The target was a DUF6915 domain-containing protein.

Target sequence: MTPWKHSESSVQKWGGEPEDYIEIHQWLDETKQYTGDWRHRAMRHHSAGVEWGIKKFGHAIVSSNGRKVPVKMILERHITEDCGFVPTPQDWLNTMTVQPWMLKVQKKSIEMKLVVE

Starting binder sequence: SRKTREEFDRALAFAREALARGMTLSEAMAEIKREARNGREFILLAMVAVAYYDGGEDNLHTIYN

A model of the two together, with the target as the first chain:
Amino acid sequence: MTPWKHSESSVQKWGGEPEDYIEIHQWLDETKQYTGDWRHRAMRHHSAGVEWGIKKFGHAIVSSNGRKVPVKMILERHITEDCGFVPTPQDWLNTMTVQPWMLKVQKKSIEMKLVVE
Amino acid sequence: SRKTREEFDRALAFAREALARGMTLSEAMAEIKREARNGREFILLAMVAVAYYDGGEDNLHTIYN
């Protein structure tokens, strides 16, 4: 999902406007610029990233409809929408396999498989 | 294990040096992309750099508690 789609999902859950939530969702997804694929999520889409996000945005926001929404819930909903659950940092590190683009060599010299799910 | 600790220590040393030199996170990530030798190393370097830039030493325990 895009950050805007996650923001629309937040509105569905807690009301207000997508603009109330977009900064948080953009922060989670801004790491995409570094990988260009789903692997960017290993950087912030995890239980430690939830803690970092709470430090950055505070414990709650007030949506434009006056509702106090816990930042933890916004972050965890986004991560769950993308991953199906909130992984730990170790879940990410222990499941990674080498992909051709991660090496400085040409893809054709290494036959890579997606992680067995 | 010793190899995992060595990888973490290298990632942390990089993040400390990058921040001390005044590099932005974008600049640090560009360097990580150039220097990483494999996918696991890239993700570890990137995760630690993000953690360190987001909240310094206090954030690192959330990775390895």
């Amino acid at each position: 999902m895009t950050p805007w789609k996650h923001s629309e999902s937040s509105v569905q859950k807690w009301g207000g406007e997508p603009e109330d939530y977009i900064e948080i969702h953009q922060w989670l997804d801004e790491t995409k610029q570094y990988t260009g694929d789903w692997r960017h999520r290993a950087m912030r889409h995890h239980s430690a990233g939830v803690e970092w996000g709470i430090k950055k945005f505070g414990h709650a926001i007030v949506s434009s409809n006056g509702r106090k929404v816990p930042v933890k819930m916004i972050l965890e909903r986004h991560i769950t929408e993308d991953c199906g659950f909130v992984p730990t940092p170790q879940d990410w590190l222990n499941t990674m396999t080498v992909q051709p683009w991660m090496l400085k060599v040409q893809k054709k010299s290494i036959e890579m498989k997606l992680v067995v799910e | 294990s010793r190899k995992t600790r060595e990888e973490f220590d290298r990632a942390l040393a990089f993040a400390r040096e990058a921040l001390a030199r005044g590099m932005t996170l974008s600049e640090a990530m560009a360097e990580i992309k150039r220097e990483a030798r494999n996918g696991r190393e890239f993700i570890l370097l990137a995760m630690v750099a993000v953690a360190y830039y987001d909240g310094g030493e206090d954030n690192l325990h959330t990775i390895y508690n």

All structures and effects on binding described here were computed rather than measured, and may not hold in an experiment.

The first mutant of the binder carried Ala46→Ser, in helix 3, and predicted affinity increased. Both side chains lay against target Met43, so the contacts did not reveal what the added hydroxyl contributed. This mutant became the running best.

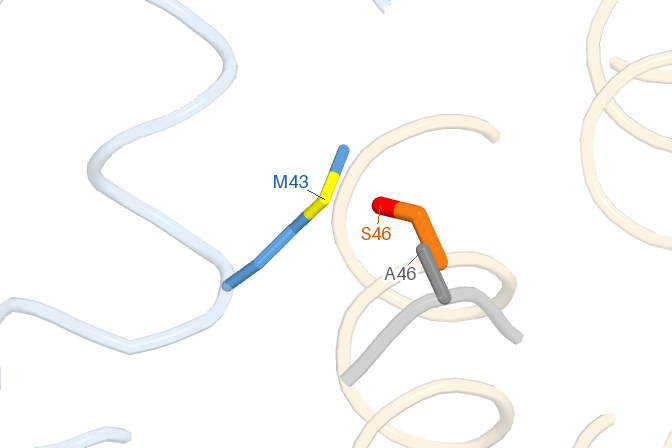
Ala46→Ser beside target Met43, with the old side chain in gray, the new one in orange and the target residue in blue. In every panel, a dashed line is a polar contact in that particular model; a bond that most other predictions lack is treated as absent in the text.

Leu44→Trp and Asp54→Trp, made together in helix 3, gave a large predicted loss and were discarded. Leu44 had rested on target Leu93, and Asp54 had formed a salt bridge with target Arg44. The mutant could not be placed reliably on the target. Added bulk, the missing charge or both may have been responsible.

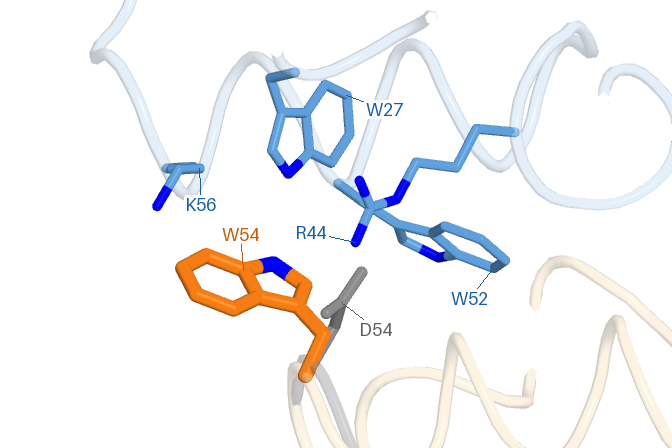
Asp54→Trp overlaid on the earlier pose, with target Trp27, Arg44, Trp52 and Lys56.

With Ile63→Leu, in helix 4, predicted affinity was essentially unchanged. Isoleucine had touched target Trp52 and made a backbone hydrogen bond to target Gln90. Leucine lacked that bond but met target Trp52 and Pro89, suggesting that either aliphatic side chain suited this nonpolar patch. Ile63 was retained.

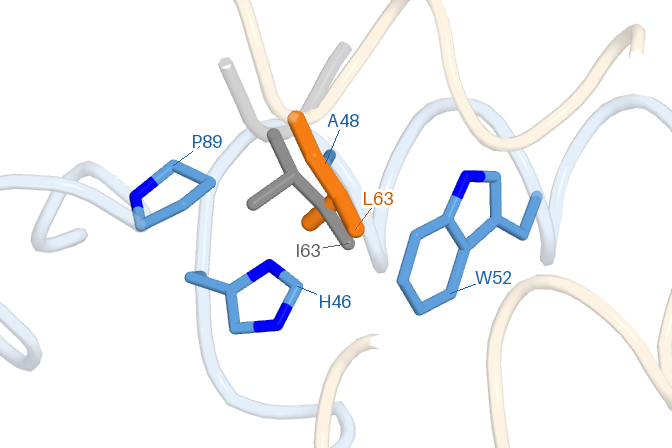
Ile63→Leu among target His46, Ala48, Trp52 and Pro89.

The next mutant combined Lys33→Trp in helix 2 with Ala51→Asp in helix 3, and predicted affinity decreased sharply. Lys33 had donated a hydrogen bond to the backbone of target Tyr34, while Ala51 had sat against target Trp52. No dependable pose emerged. Removing the lysine amine or pressing a carboxylate against an aromatic ring could each have been costly, and neither edit was kept.

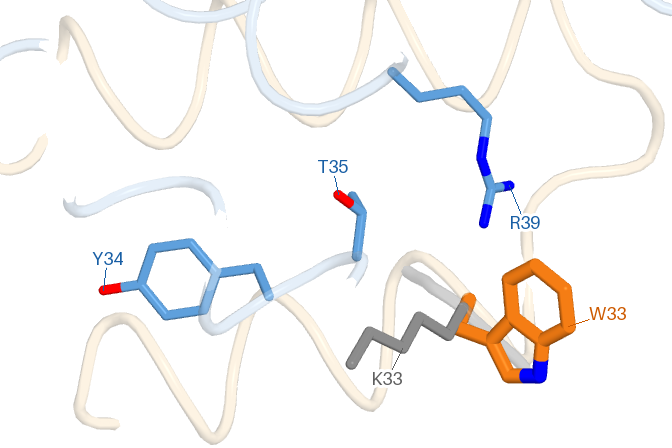
Lys33→Trp overlaid on the earlier pose, with target Tyr34, Thr35 and Arg39.

Leu25→Phe, in helix 2, made no appreciable difference to predicted affinity. Phenylalanine leaned on target Tyr34 as leucine had, and its ring apparently offered nothing beyond the existing hydrophobic contact. Leu25 stayed.

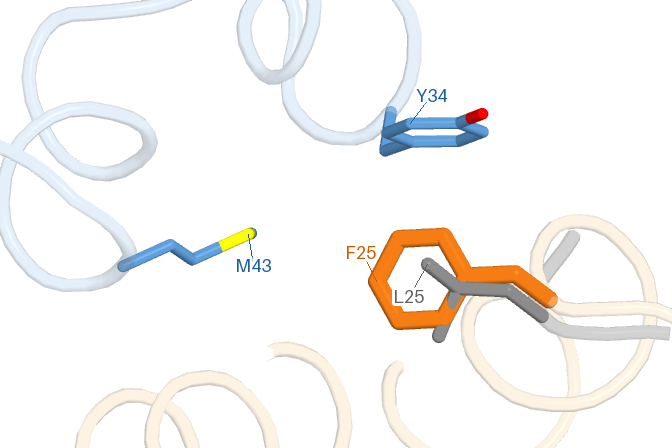
Leu25→Phe near target Tyr34 and Met43.

A predicted loss followed Arg40→Leu, in helix 3. Arginine's hydrogen bond to the backbone of target Leu93 gave way to nonpolar contact with the same residue. A leucine side chain cannot donate a hydrogen bond, which probably mattered here, and the edit was dropped.

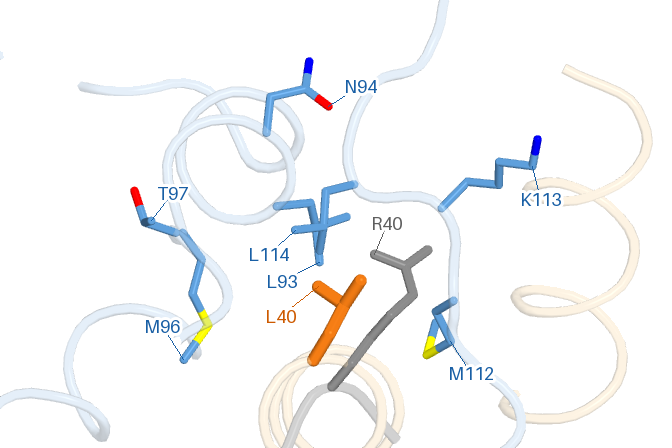
Arg40→Leu with nearby target residues, including Leu93, Asn94, Met96 and Thr97.

Arg37→Asn left predicted affinity about level. Neither residue at this binder loop position engaged the target consistently, in keeping with the neutral result. The running best was unaltered.

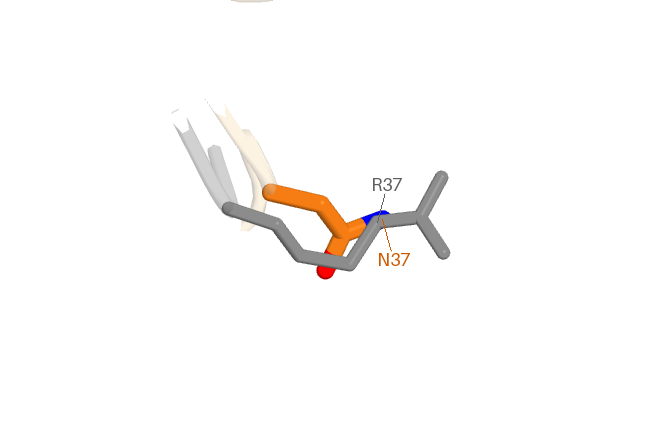
Arg37→Asn, with no target residue near enough to be shown.

Pairing Phe42→Glu with Asp54→Ser, both in helix 3, produced a large predicted loss. Phe42 had contacted target Thr35, Arg39 and Met43, and Asp54 had paired with target Arg44. The mutant's placement was too uncertain to assign new contacts, and it was set aside. Both mutants lacking Asp54 had fared badly, but each carried another edit, so the value of the salt bridge was not isolated.

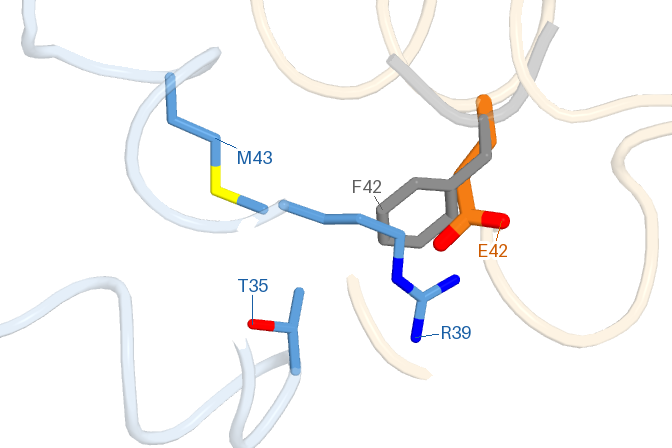
Phe42→Glu overlaid on the earlier pose, with target Thr35, Arg39 and Met43.

Phe42→Leu alone decreased predicted affinity. Leucine still reached target Arg39 but no longer met target Thr35 or Met43. The broad aromatic ring seemed to cover this surface better than a smaller hydrophobic group, and Phe42 was retained.

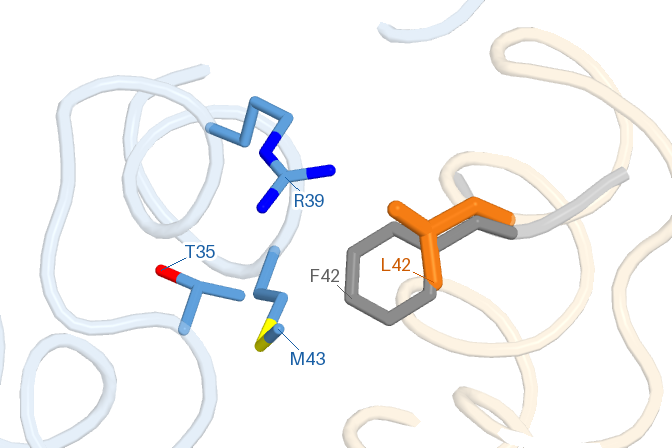
Phe42→Leu facing target Thr35, Arg39 and Met43.

Gly56→Met, in helix 4, brought a large predicted gain. Glycine had made no lasting contact, whereas methionine settled against target Trp52 and Lys55, plausibly burying more nonpolar surface with its long, flexible side chain. Elsewhere, binder Arg40 gained a hydrogen bond to target Asn94, and binder Ile43 and Met47 reached target Leu93 and His46, respectively. Packing was lost between Met47 and target Leu93, and between binder Asn59 and target Trp52. This mutant became the running best.

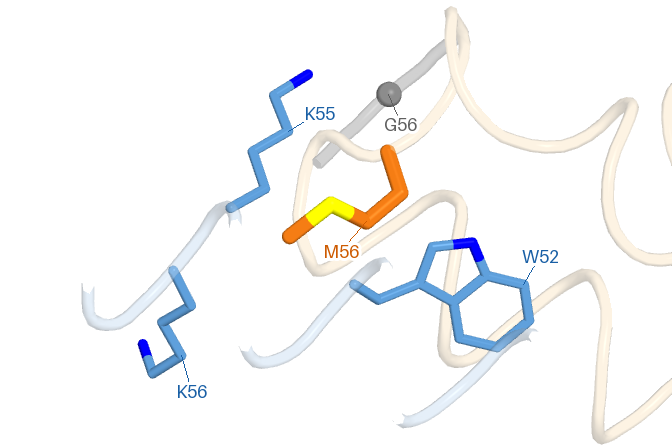
Gly56→Met with target Trp52, Lys55 and Lys56, the old binder overlaid on the new pose.

At the adjacent loop position, Gly55→Ser caused a steep decrease in predicted affinity. Glycine had only grazed target Lys55, and serine made a backbone hydrogen bond to it. However, binder Phe42 parted from target Met43, and binder Thr62 lost its hydrogen bond to target Trp52. The turn may have needed glycine's backbone freedom, and Gly55 was kept.

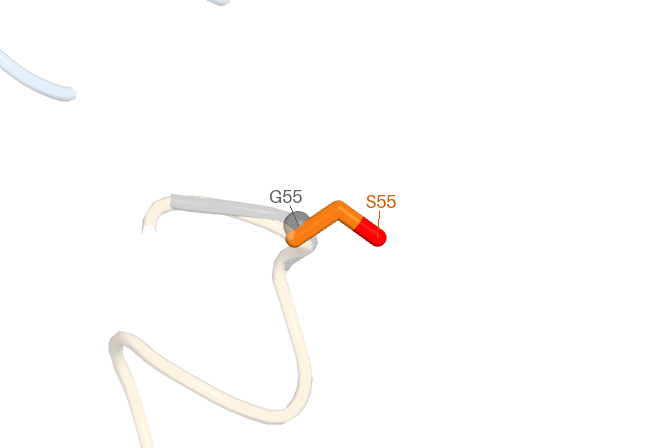
Gly55→Ser, with no target residue within drawing range.

Met47→Leu, in helix 3, resulted in a large predicted loss and was rejected. Methionine had contacted target His46 and Pro89; leucine kept the former but exchanged the latter for target Trp52. Binder Phe42 traded target Met43 for Arg39, and hydrogen bonds from binder Arg40 and Asn59 to target Asn94 and Trp52, respectively, disappeared. The shorter, branched side chain probably fitted less well and disturbed the surrounding interface.

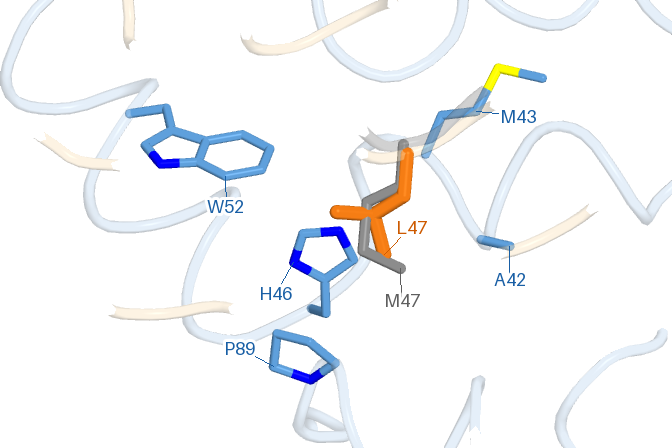
Met47→Leu among target Ala42, Met43, His46, Trp52 and Pro89.

After Ser46→Asp, predicted affinity decreased greatly. Serine had lain against target Met43, but aspartate found no stable partner. The binder shifted, separating its Phe42 from target Met43 and breaking the bond from its Lys33 to the backbone of target Tyr34. A site that accepted alanine and serine appeared to require a small, uncharged residue, and Ser46 remained.

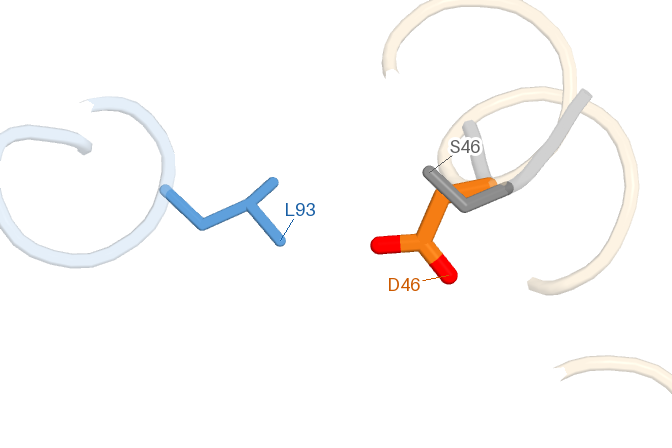
Ser46→Asp with target Leu93, the old binder overlaid on the new pose.

Predicted affinity held roughly steady with Asn59→Thr, in helix 4. Asparagine had made a backbone hydrogen bond to target Trp52 and a hydrogen bond to target Lys55. Threonine bonded only to Trp52, while binder Thr62 lost its contacts with target Ala48 and Trp52. The contacts did not explain why this cost so little. The edit was not adopted.

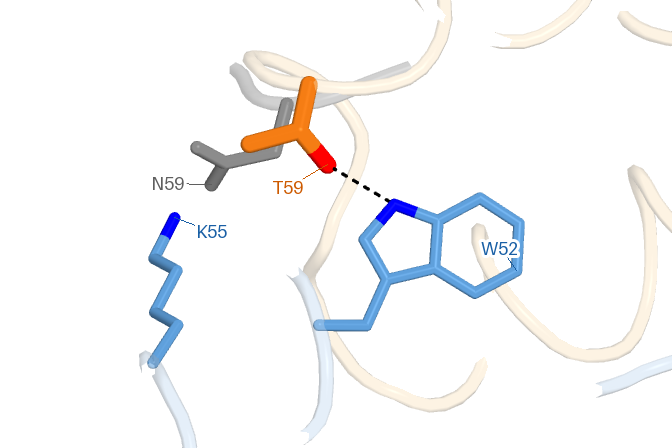
Asn59→Thr beside target Trp52 and Lys55.

Arg40→Gln led to a predicted loss. Glutamine preserved both the packing against target Leu93 and the bond to its backbone, but missed the hydrogen bond to target Asn94. Taken with the leucine mutant, this suggested that arginine's reach and its hydrogen-bond donors both counted. Arg40 was kept.

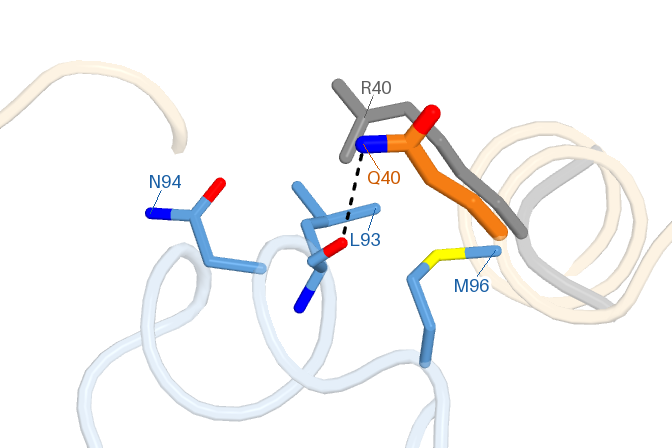
Arg40→Gln near target Leu93, Asn94 and Met96.

Leu25→Lys in helix 2 and Ile63→Thr in helix 4 together decreased predicted affinity markedly. Lysine kept the contact with target Tyr34 but brought a positive charge near target Arg44. Threonine merely brushed target Ala48 and Pro89, where isoleucine had engaged target Trp52, Pro89 and Gln90. The pose moved, detaching binder Arg40 from target Asn94 and binder Val50 from target Thr31 and Arg44. Repulsion and poorer packing could both have contributed, and neither edit was carried forward.

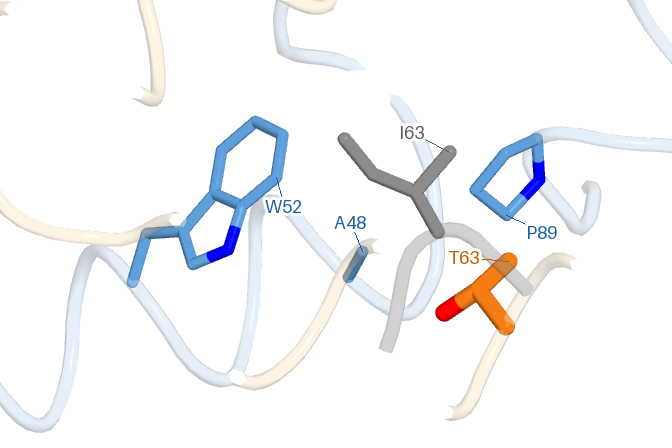
Ile63→Thr with target Ala48, Trp52 and Pro89.

Lys3→Glu in helix 1 and Thr62→Gln in helix 4 together yielded a predicted gain. Position 3 had no persistent target contact before or after. Glutamine kept threonine's contact with target Ala48 and its hydrogen bond to target Trp52, and also reached target Glu51, while binder Tyr64 came to rest on target Gln90. The longer side chain at position 62 was a plausible cause, but the edits were not tested separately. Both entered the running best.

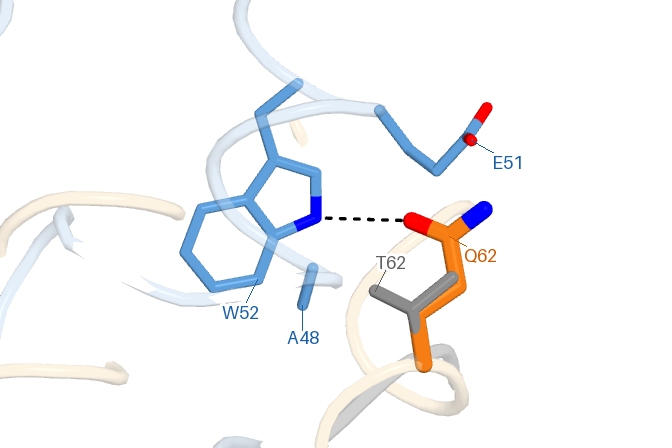
Thr62→Gln beside target Ala48, Glu51 and Trp52.

Met29→Val, in helix 2, gave a large predicted loss and was discarded. Valine still touched target Tyr34 and Met43, and binder Ser26 and Phe42 gained contacts with target Tyr34 and Arg39, respectively. However, binder Lys33 lost its bond to the backbone of target Tyr34 and sat near the like-charged Arg39, and binder Tyr64 left target Gln90. Methionine's length may have maintained a favorable spacing between helix 2 and the target.

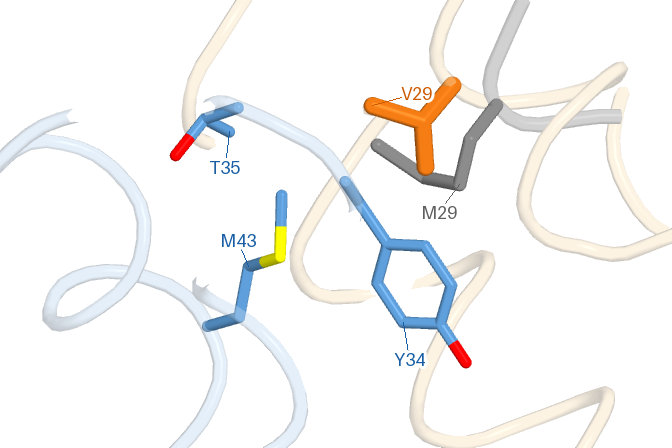
Met29→Val facing target Tyr34, Thr35 and Met43.

The best design overall carried Lys3→Glu, Ala46→Ser, Gly56→Met and Thr62→Gln. It showed a large predicted gain over the starting binder, and its interface was modelled with confidence.

Final binder sequence: SRETREEFDRALAFAREALARGMTLSEAMAEIKREARNGREFILLSMVAVAYYDGMEDNLHQIYN

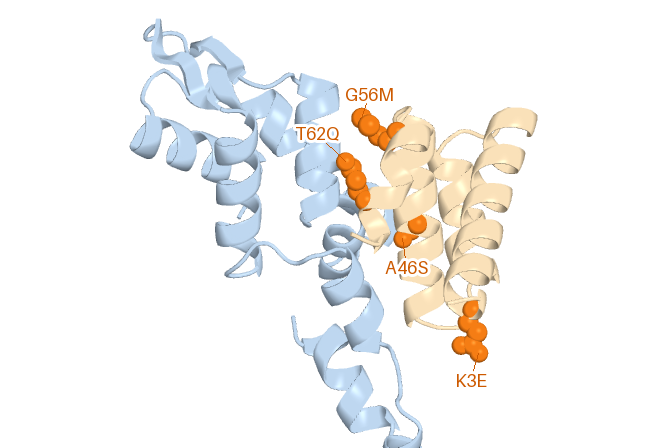
The final complex, with the target in pale blue, the binder in pale orange and side chains that differ from the start as orange spheres.

Taken together, the predictions favored hydrophobic coverage of the target around Tyr34 and Met43, around Leu93, and around Trp52 and Pro89. On the binder, this meant long, unbranched methionines at positions 29, 47 and 56, an aromatic ring at 42, leucine or phenylalanine at 25, and isoleucine or leucine at 63. Binder Ile43, Leu44, Val50 and Ala51 completed the nonpolar face, although none was varied alone. A small neutral residue, preferably serine, suited position 46, and glycine suited the turn at 55.

Among polar binder residues, the predictions favored arginine at 40, bonded to target Leu93 and Asn94. Less direct evidence supported Lys33 at the backbone of target Tyr34, Asp54 opposite target Arg44, and Gln62 beside target Glu51 and Trp52. The predictions argued against shorter or branched replacements at binder positions 29, 40, 42 and 47, a negative charge at 46, and serine at 55. On the evidence of paired edits only, they also discouraged tryptophan at 33, 44 or 54, acidic residues at 42 or 51, threonine at 63, and a positive charge near target Arg44.